# Reading a minibinder interface on a hemerythrin-like protein

The surface that the binder covers is a largely helical face of a hemerythrin-like metal-binding protein from *Sulfurimonas gotlandica*. It is rich in phenylalanine and tyrosine, with charged side chains around them. A 72-residue minibinder lays two helices against it.

Target sequence: MDDTHSEFLELLAKIKVCEDADFLPLFKKIIEHTRGHFSLEEGIMEKYNFNEAQVHIDEHKRLLGEMEYFYTNALKLPVFGESYIKYYAYDKFKDHIVTLDTQLATYLKDNNISI

Starting binder: MKNFTKEEKKTIAKIIMDLKILKGVYKYLYEIADKVEKGQATEKEIDEVDEIYDFIDKTQDKIIKLLNKLLQ

All structures and outcomes here come from calculation, not experiment. Each variant is made from, and compared with, the incumbent, meaning the best design so far. Substitutions always refer to the binder.

## 1. A13E

Ala13, on the binder's first helix, has no steady contact with the target. With glutamate in its place, the variant comes out ahead in the prediction and becomes the incumbent. Glu13 forms salt bridges with the target's Arg62 and Lys92 and a hydrogen bond to its Tyr88. The longer, acidic side chain apparently reaches polar partners that a methyl group cannot use.

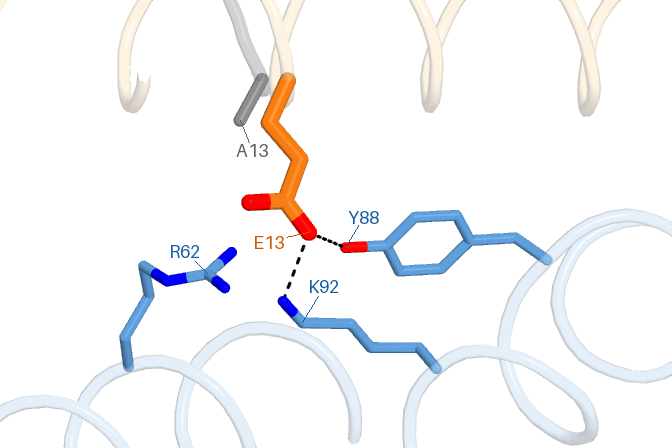
A13E beside the target's Arg62, Tyr88 and Lys92, with the old side chain gray, the new one orange and target residues blue, as in all close-ups. In every panel, a dashed line is a polar contact in that particular model; only those that persist from model to model count as bonds in the text.

## 2. K20Y+E48R

Lys20, on the first helix, rests against the target's Tyr87, while Glu48, on the second, lies against its Leu77. The variant falls far behind in the prediction and is set aside. The binder has no reliable placement, so the cost cannot be traced to either the new ring or the charge reversal.

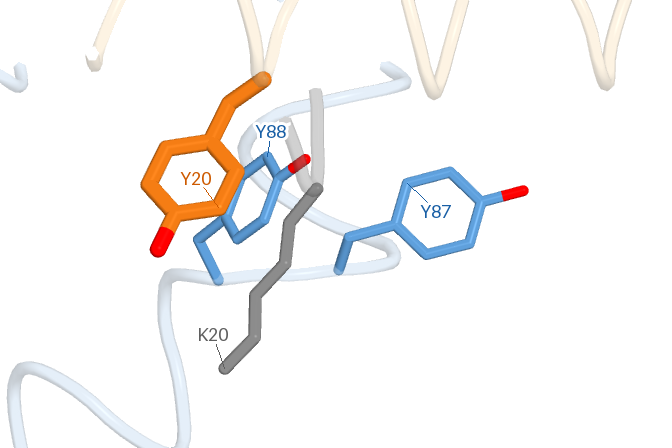
K20Y with the target's Tyr87 and Tyr88.

## 3. I21M+E51R

The binder's Ile21 sits among the target's Phe70, Ser83 and Tyr84, with a backbone hydrogen bond to Ser83. Glu51, on the second helix, leans on the target's Lys76, Leu77 and Phe80. Together, the substitutions are predicted to destabilize the complex severely.

The binder shifts: Met21 now meets the target's Tyr69, Phe70, Asn73 and Phe80, and Arg51 keeps only Leu77. New interactions appear, including a salt bridge from the binder's Lys20 to the target's Glu66, but Glu13 loses its salt bridges and the binder's Met17 leaves the target's Phe70. The new contacts apparently do not repay those lost.

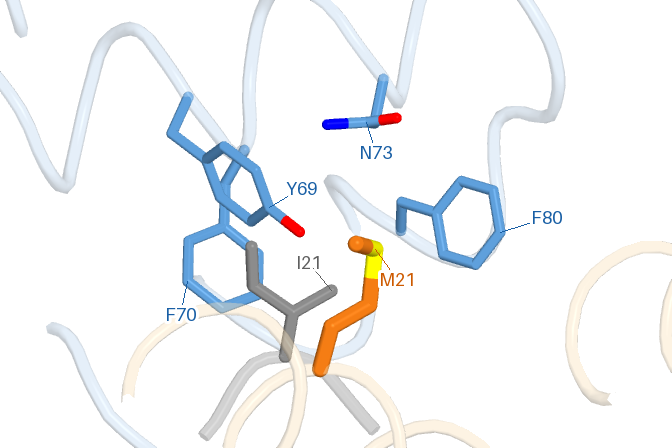
I21M with the target's Tyr69, Phe70, Asn73 and Phe80, the old binder overlaid on the new pose.

## 4. K62R

The binder's Lys62, on the second helix, only grazes the target's Tyr69. Arginine preserves the charge, yet this variant lands far behind in the prediction, with no dependable binding pose. The light original contact does not explain so large an effect.

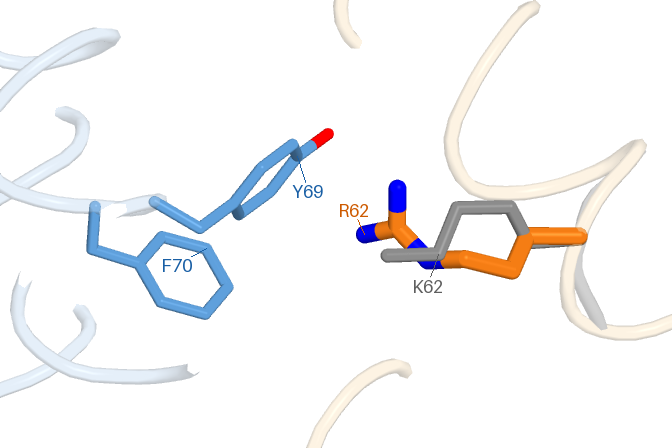
K62R overlaid on the incumbent's pose, with the target's Tyr69 and Phe70.

## 5. K6A

Lys6, early in the first helix, brushes the target's Val55. Trimming it to alanine leaves the prediction essentially level, and the incumbent stays. Ala6 has no steady contact, which suggests that this peripheral lysine contributes little.

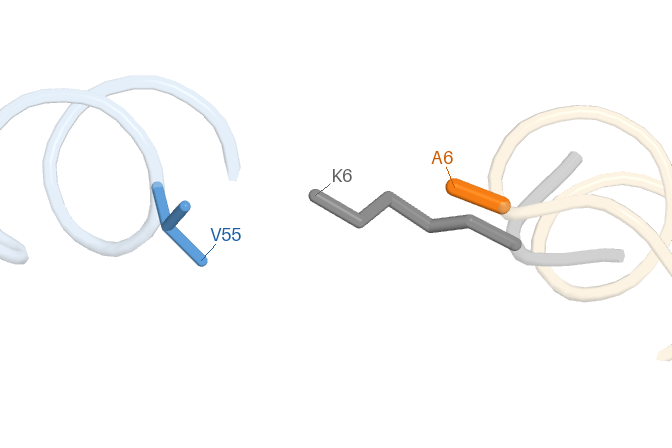
K6A with the target's Val55.

## 6. K20R

Here Lys20, which lies against the target's Tyr87, changes on its own. Arginine is predicted to destabilize the complex greatly, and no trustworthy pose emerges. Positive charge is therefore not sufficient here. Lysine's slender, flexible chain may fit beside the ring in a way that bulkier groups, including the earlier tyrosine, cannot.

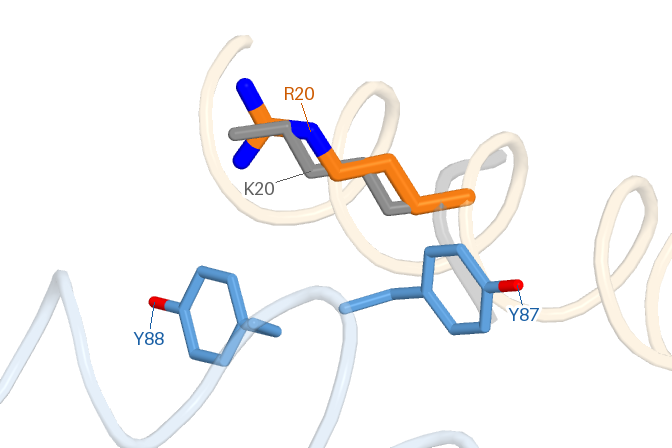
K20R overlaid on the incumbent's pose, with the target's Tyr87 and Tyr88.

## 7. I21Y+E51S

The binder's Ile21 contacts the target's Phe70, Ser83 and Tyr84, and its Glu51 contacts Lys76, Leu77 and Phe80. One side chain grows while the other shrinks. The pair comes out far behind in the prediction, without a well-defined pose. Crowding at 21 and lost packing at 51 are both plausible, but cannot be separated.

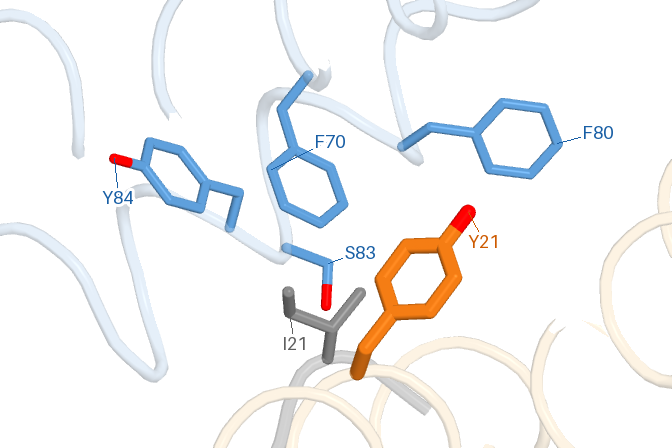
I21Y overlaid on the incumbent's pose, with the target's Phe70, Phe80, Ser83 and Tyr84.

## 8. E13Q

The binder's Glu13 pairs with the target's Arg62 and Lys92 and hydrogen-bonds to its Tyr88. Glutamine has nearly the same shape but no charge. The variant is plainly behind in the prediction, so glutamate stays. Gln13 merely skims Arg62 and Lys92, and the bond to Tyr88 is gone. This close comparison suggests that the negative charge, more than length alone, is what helps.

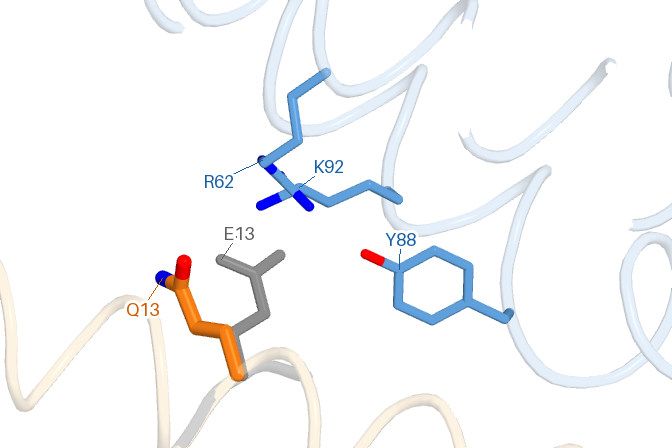
E13Q with the target's Arg62, Tyr88 and Lys92.

## 9. K20I+G24H

Lys20 rests on the target's Tyr87, and Gly24, a turn further along the first helix, lightly touches its Ser83 and Tyr87. A large destabilization is predicted, and the binder cannot be placed with confidence. Histidine may not fit where glycine leaves room, although losing Lys20 could be enough by itself.

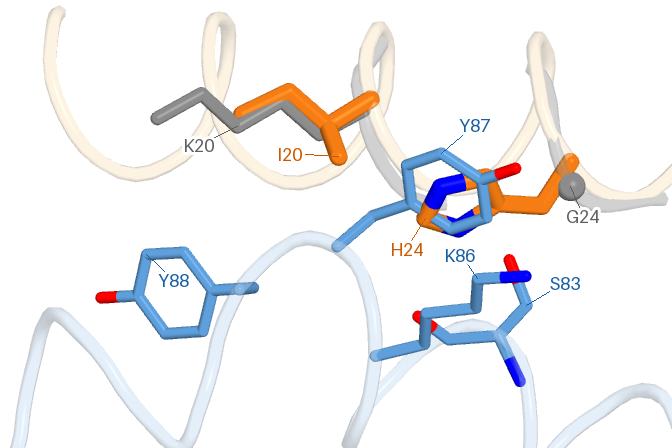
K20I+G24H overlaid on the incumbent's pose, with the target's Ser83, Lys86, Tyr87 and Tyr88.

## 10. E51R

The binder's Glu51, set against the target's Lys76, Leu77 and Phe80, now changes alone. The prediction puts arginine far behind, with no reliable pose. A large positive group may be unwelcome beside Lys76. Since this substitution is so costly by itself, the result of variant 3 cannot be pinned on Met21.

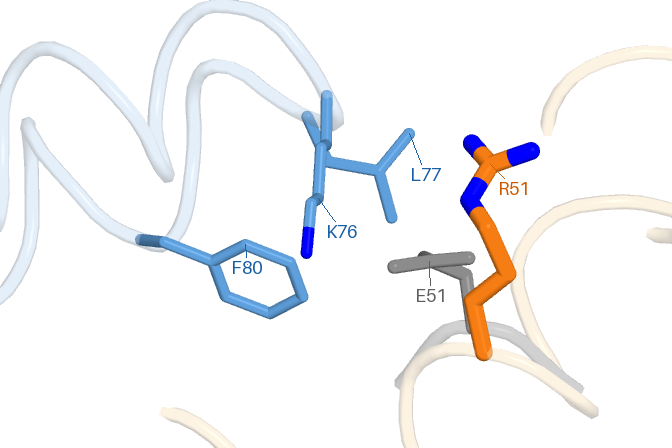
E51R overlaid on the incumbent's pose, with the target's Lys76, Leu77 and Phe80.

## 11. K10N+D18F

On the first helix, Lys10 has no steady target contact and Asp18 just reaches the target's Phe70. The pair is predicted to stabilize the complex, and this variant becomes the incumbent, carrying Glu13 forward too.

Phe18 settles against Phe70, Asn10 grazes the target's Arg62, and the binder's Ile21 loses its backbone hydrogen bond to the target's Ser83. Replacing a carboxylate with a ring beside an aromatic residue is an attractive explanation. Removing a positive charge near Arg62 may also help, however, and neither substitution is tested alone.

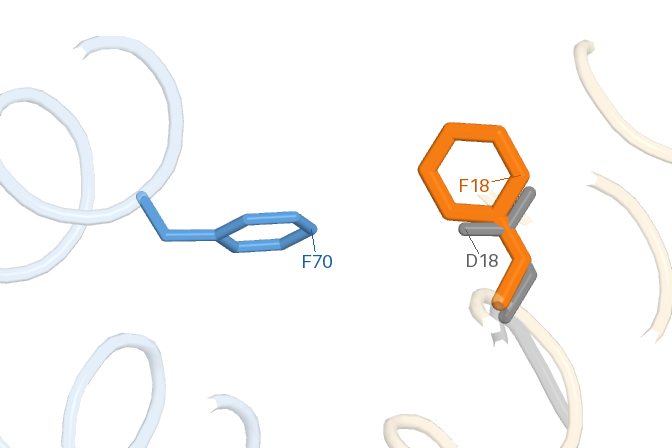
D18F with the target's Phe70.

## 12. K6Q+E51L

In the new incumbent, Lys6 brushes the target's Asp58, and Glu51 still lies against its Lys76, Leu77 and Phe80. The variant comes out about even in the prediction and is not adopted. Gln6 makes no steady contact, and Leu51 only lightly touches Lys76 and Phe80. Position 51 thus seems not to require an acid, even though arginine fares poorly there.

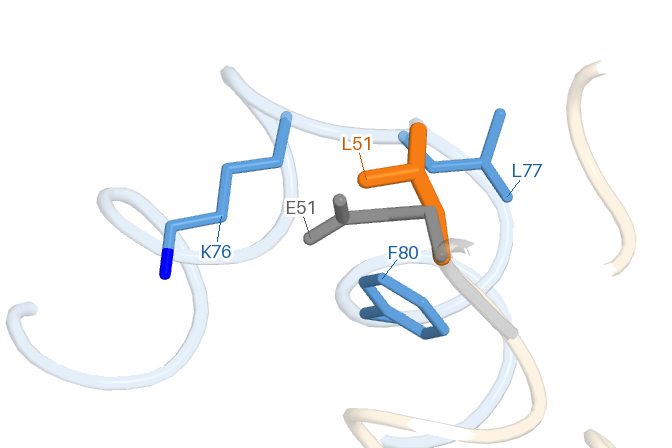
E51L with the target's Lys76, Leu77 and Phe80.

## 13. N10Q+I21Y

The binder's Asn10 skims the target's Arg62, while its Ile21 nestles against Phe70, Ser83 and Tyr84. These substitutions are predicted to destabilize the complex markedly. Gln10 has no steady contact. Tyr21 keeps isoleucine's partners and adds the target's Phe80, but the binder's Val25 and Glu51 both lose that ring. The larger side chain may disrupt its neighbours' packing, though the effect of Gln10 is not isolated.

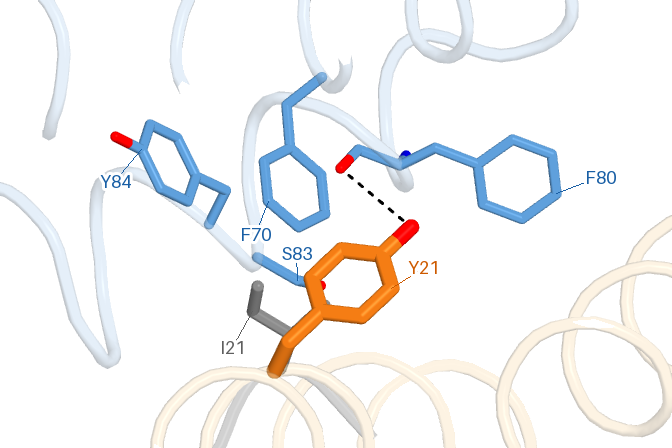
I21Y with the target's Phe70, Phe80, Ser83 and Tyr84.

## 14. K14D

Lys14, on the first helix, makes slight contact with the target's Glu66. Reversing its charge makes no appreciable difference to the prediction, and the incumbent stands. Asp14 gains a salt bridge to the target's Arg62, against which the binder's Asn10 now rests, but it also sits near the negative Glu66. Attraction and repulsion may roughly cancel, so a new salt bridge must be judged with its surroundings.

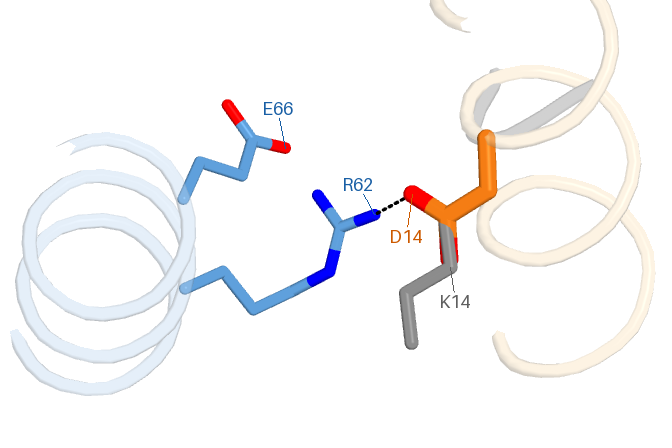
K14D with the target's Arg62 and Glu66.

## 15. N10D

The binder's Asn10 lies at the edge of contact with the target's Arg62. Aspartate finishes about level in the prediction, so asparagine is retained. Despite the complementary charge, Asp10 forms no steady contact; its short side chain may be poorly placed to reach the arginine.

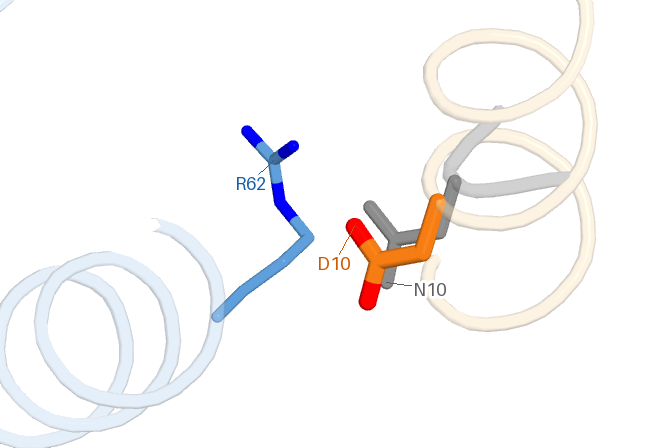
N10D with the target's Arg62.

## 16. E51D+F55Y

On the second helix, Glu51 meets the target's Lys76, Leu77 and Phe80, and Phe55 fits against its Phe70, Asn73 and Phe80. The variant trails far behind in the prediction.

The shorter Asp51 only grazes Leu77, while Tyr55 contacts Leu77 and Phe80 but no longer Phe70 or Asn73. The binder's Phe18 also loses Phe70, and its Ile52 loses Phe80, although Met17 and Ile21 gain some contacts. Chemically modest changes appear to rearrange the aromatic packing, with their separate shares unknown.

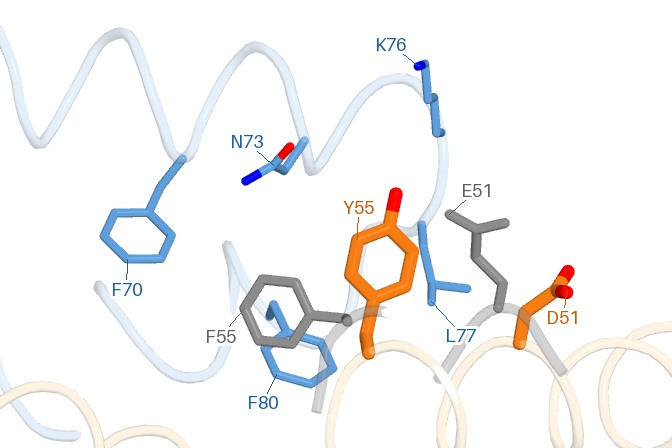
E51D+F55Y with the target's Phe70, Asn73, Lys76, Leu77 and Phe80.

## 17. V25I+F55M

The binder's Val25 touches the target's Phe80 and makes a backbone hydrogen bond to its Ser83, while Phe55 spans Phe70, Asn73 and Phe80. The prediction is for a much less stable complex.

Ile25 keeps Phe80 but not the hydrogen bond, and the binder's Ile21 picks one up to Ser83. Met55, like Tyr55, contacts Leu77 and Phe80, and the binder's Phe18 again loses Phe70. Glu51 also leaves Leu77 and Phe80. The recurring pattern suggests that Phe55 helps organize packing around Phe70, though it is never changed alone.

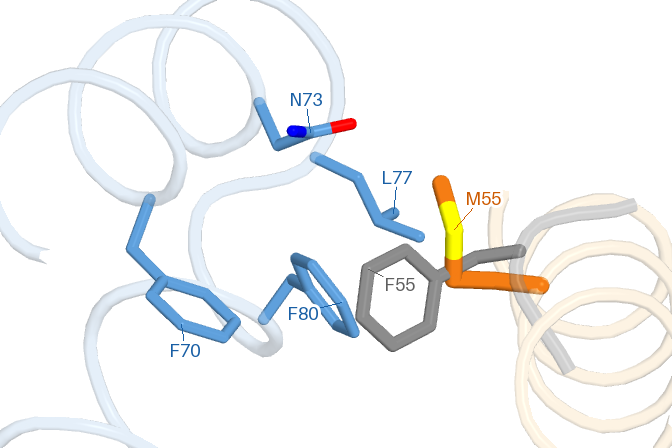
F55M with the target's Phe70, Asn73, Leu77 and Phe80.

## 18. M17D+I52E

Met17, on the first helix, lies against the target's Glu66, Phe70 and Tyr88. Ile52, on the second, contacts its Leu77 and Phe80. With both made acidic, the variant is far behind in the prediction and has no credible pose. Burying carboxylates against nonpolar surfaces is generally costly, and Asp17 could also repel Glu66, so either substitution might be responsible.

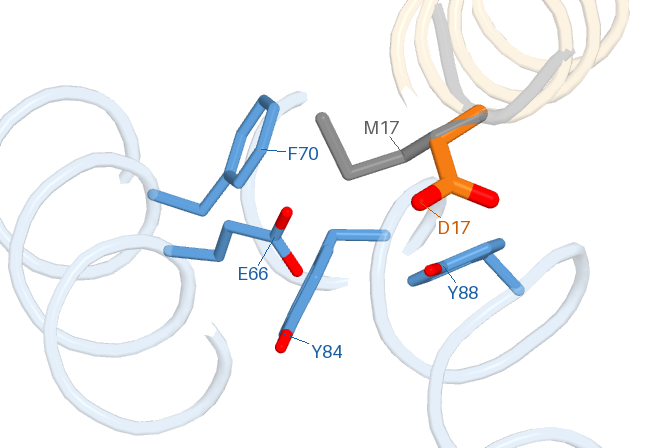
M17D overlaid on the incumbent's pose, with the target's Glu66, Phe70, Tyr84 and Tyr88.

## 19. E13L+V25E

In this incumbent, Glu13 hydrogen-bonds to the target's Tyr88 and forms a salt bridge with its Lys92, while Val25 contacts Phe80 and Ser83. The substitutions are predicted to destabilize the complex strongly.

Leu13 only brushes the target's Arg62. Glu25 still meets Phe80 and hydrogen-bonds to Ser83, but the binder's Ile21 loses Ser83 and its Glu51 loses Phe80. Removing the acid at 13 probably contributes, as with glutamine, and a charge beside Phe80 may add to the cost.

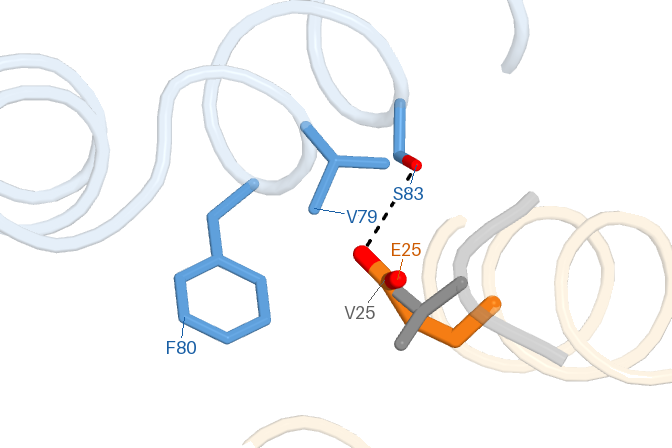
V25E with the target's Val79, Phe80 and Ser83.

## The resulting design

The best design overall is variant 11, carrying K10N+A13E+D18F. It comes out far ahead of the starting binder in the prediction, with a confidently modelled interface.

Final binder: MKNFTKEEKNTIEKIIMFLKILKGVYKYLYEIADKVEKGQATEKEIDEVDEIYDFIDKTQDKIIKLLNKLLQ

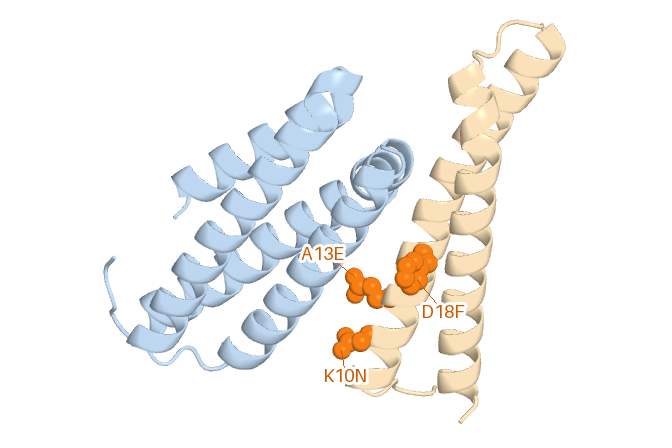
The whole final complex, with the target pale blue, the binder pale orange and the side chains that differ from the start as orange spheres.

## What this target wants from a binder

The predictions favor nonpolar packing around the target's Phe70 and Phe80. The binder's Met17, Phe18, Ile21 and Phe55 gather around the first ring, and its Val25, Ile52 and Phe55 around the second. Variants that put acids among these residues, or reshape positions 21 or 55, fare poorly, although all involve paired substitutions. The binder's Tyr28 and Glu48 extend the interface over the target's Val79 and Leu77, without being tested individually.

At the polar edge, the clearest predicted preference is glutamate at binder position 13, facing the target's Tyr88 and Lys92. Lysine is favored over arginine at binder positions 20 and 62, beside the target's Tyr87 and Tyr69. Position 51 accepts glutamate and apparently leucine, but arginine there is best avoided. Positions 6, 10 and 14 look more permissive, though adding an acid at 10 or 14 brings no predicted gain. Overall, the predictions favor preserving the fit around the aromatic rings and placing charge where it reaches a partner without meeting a like charge.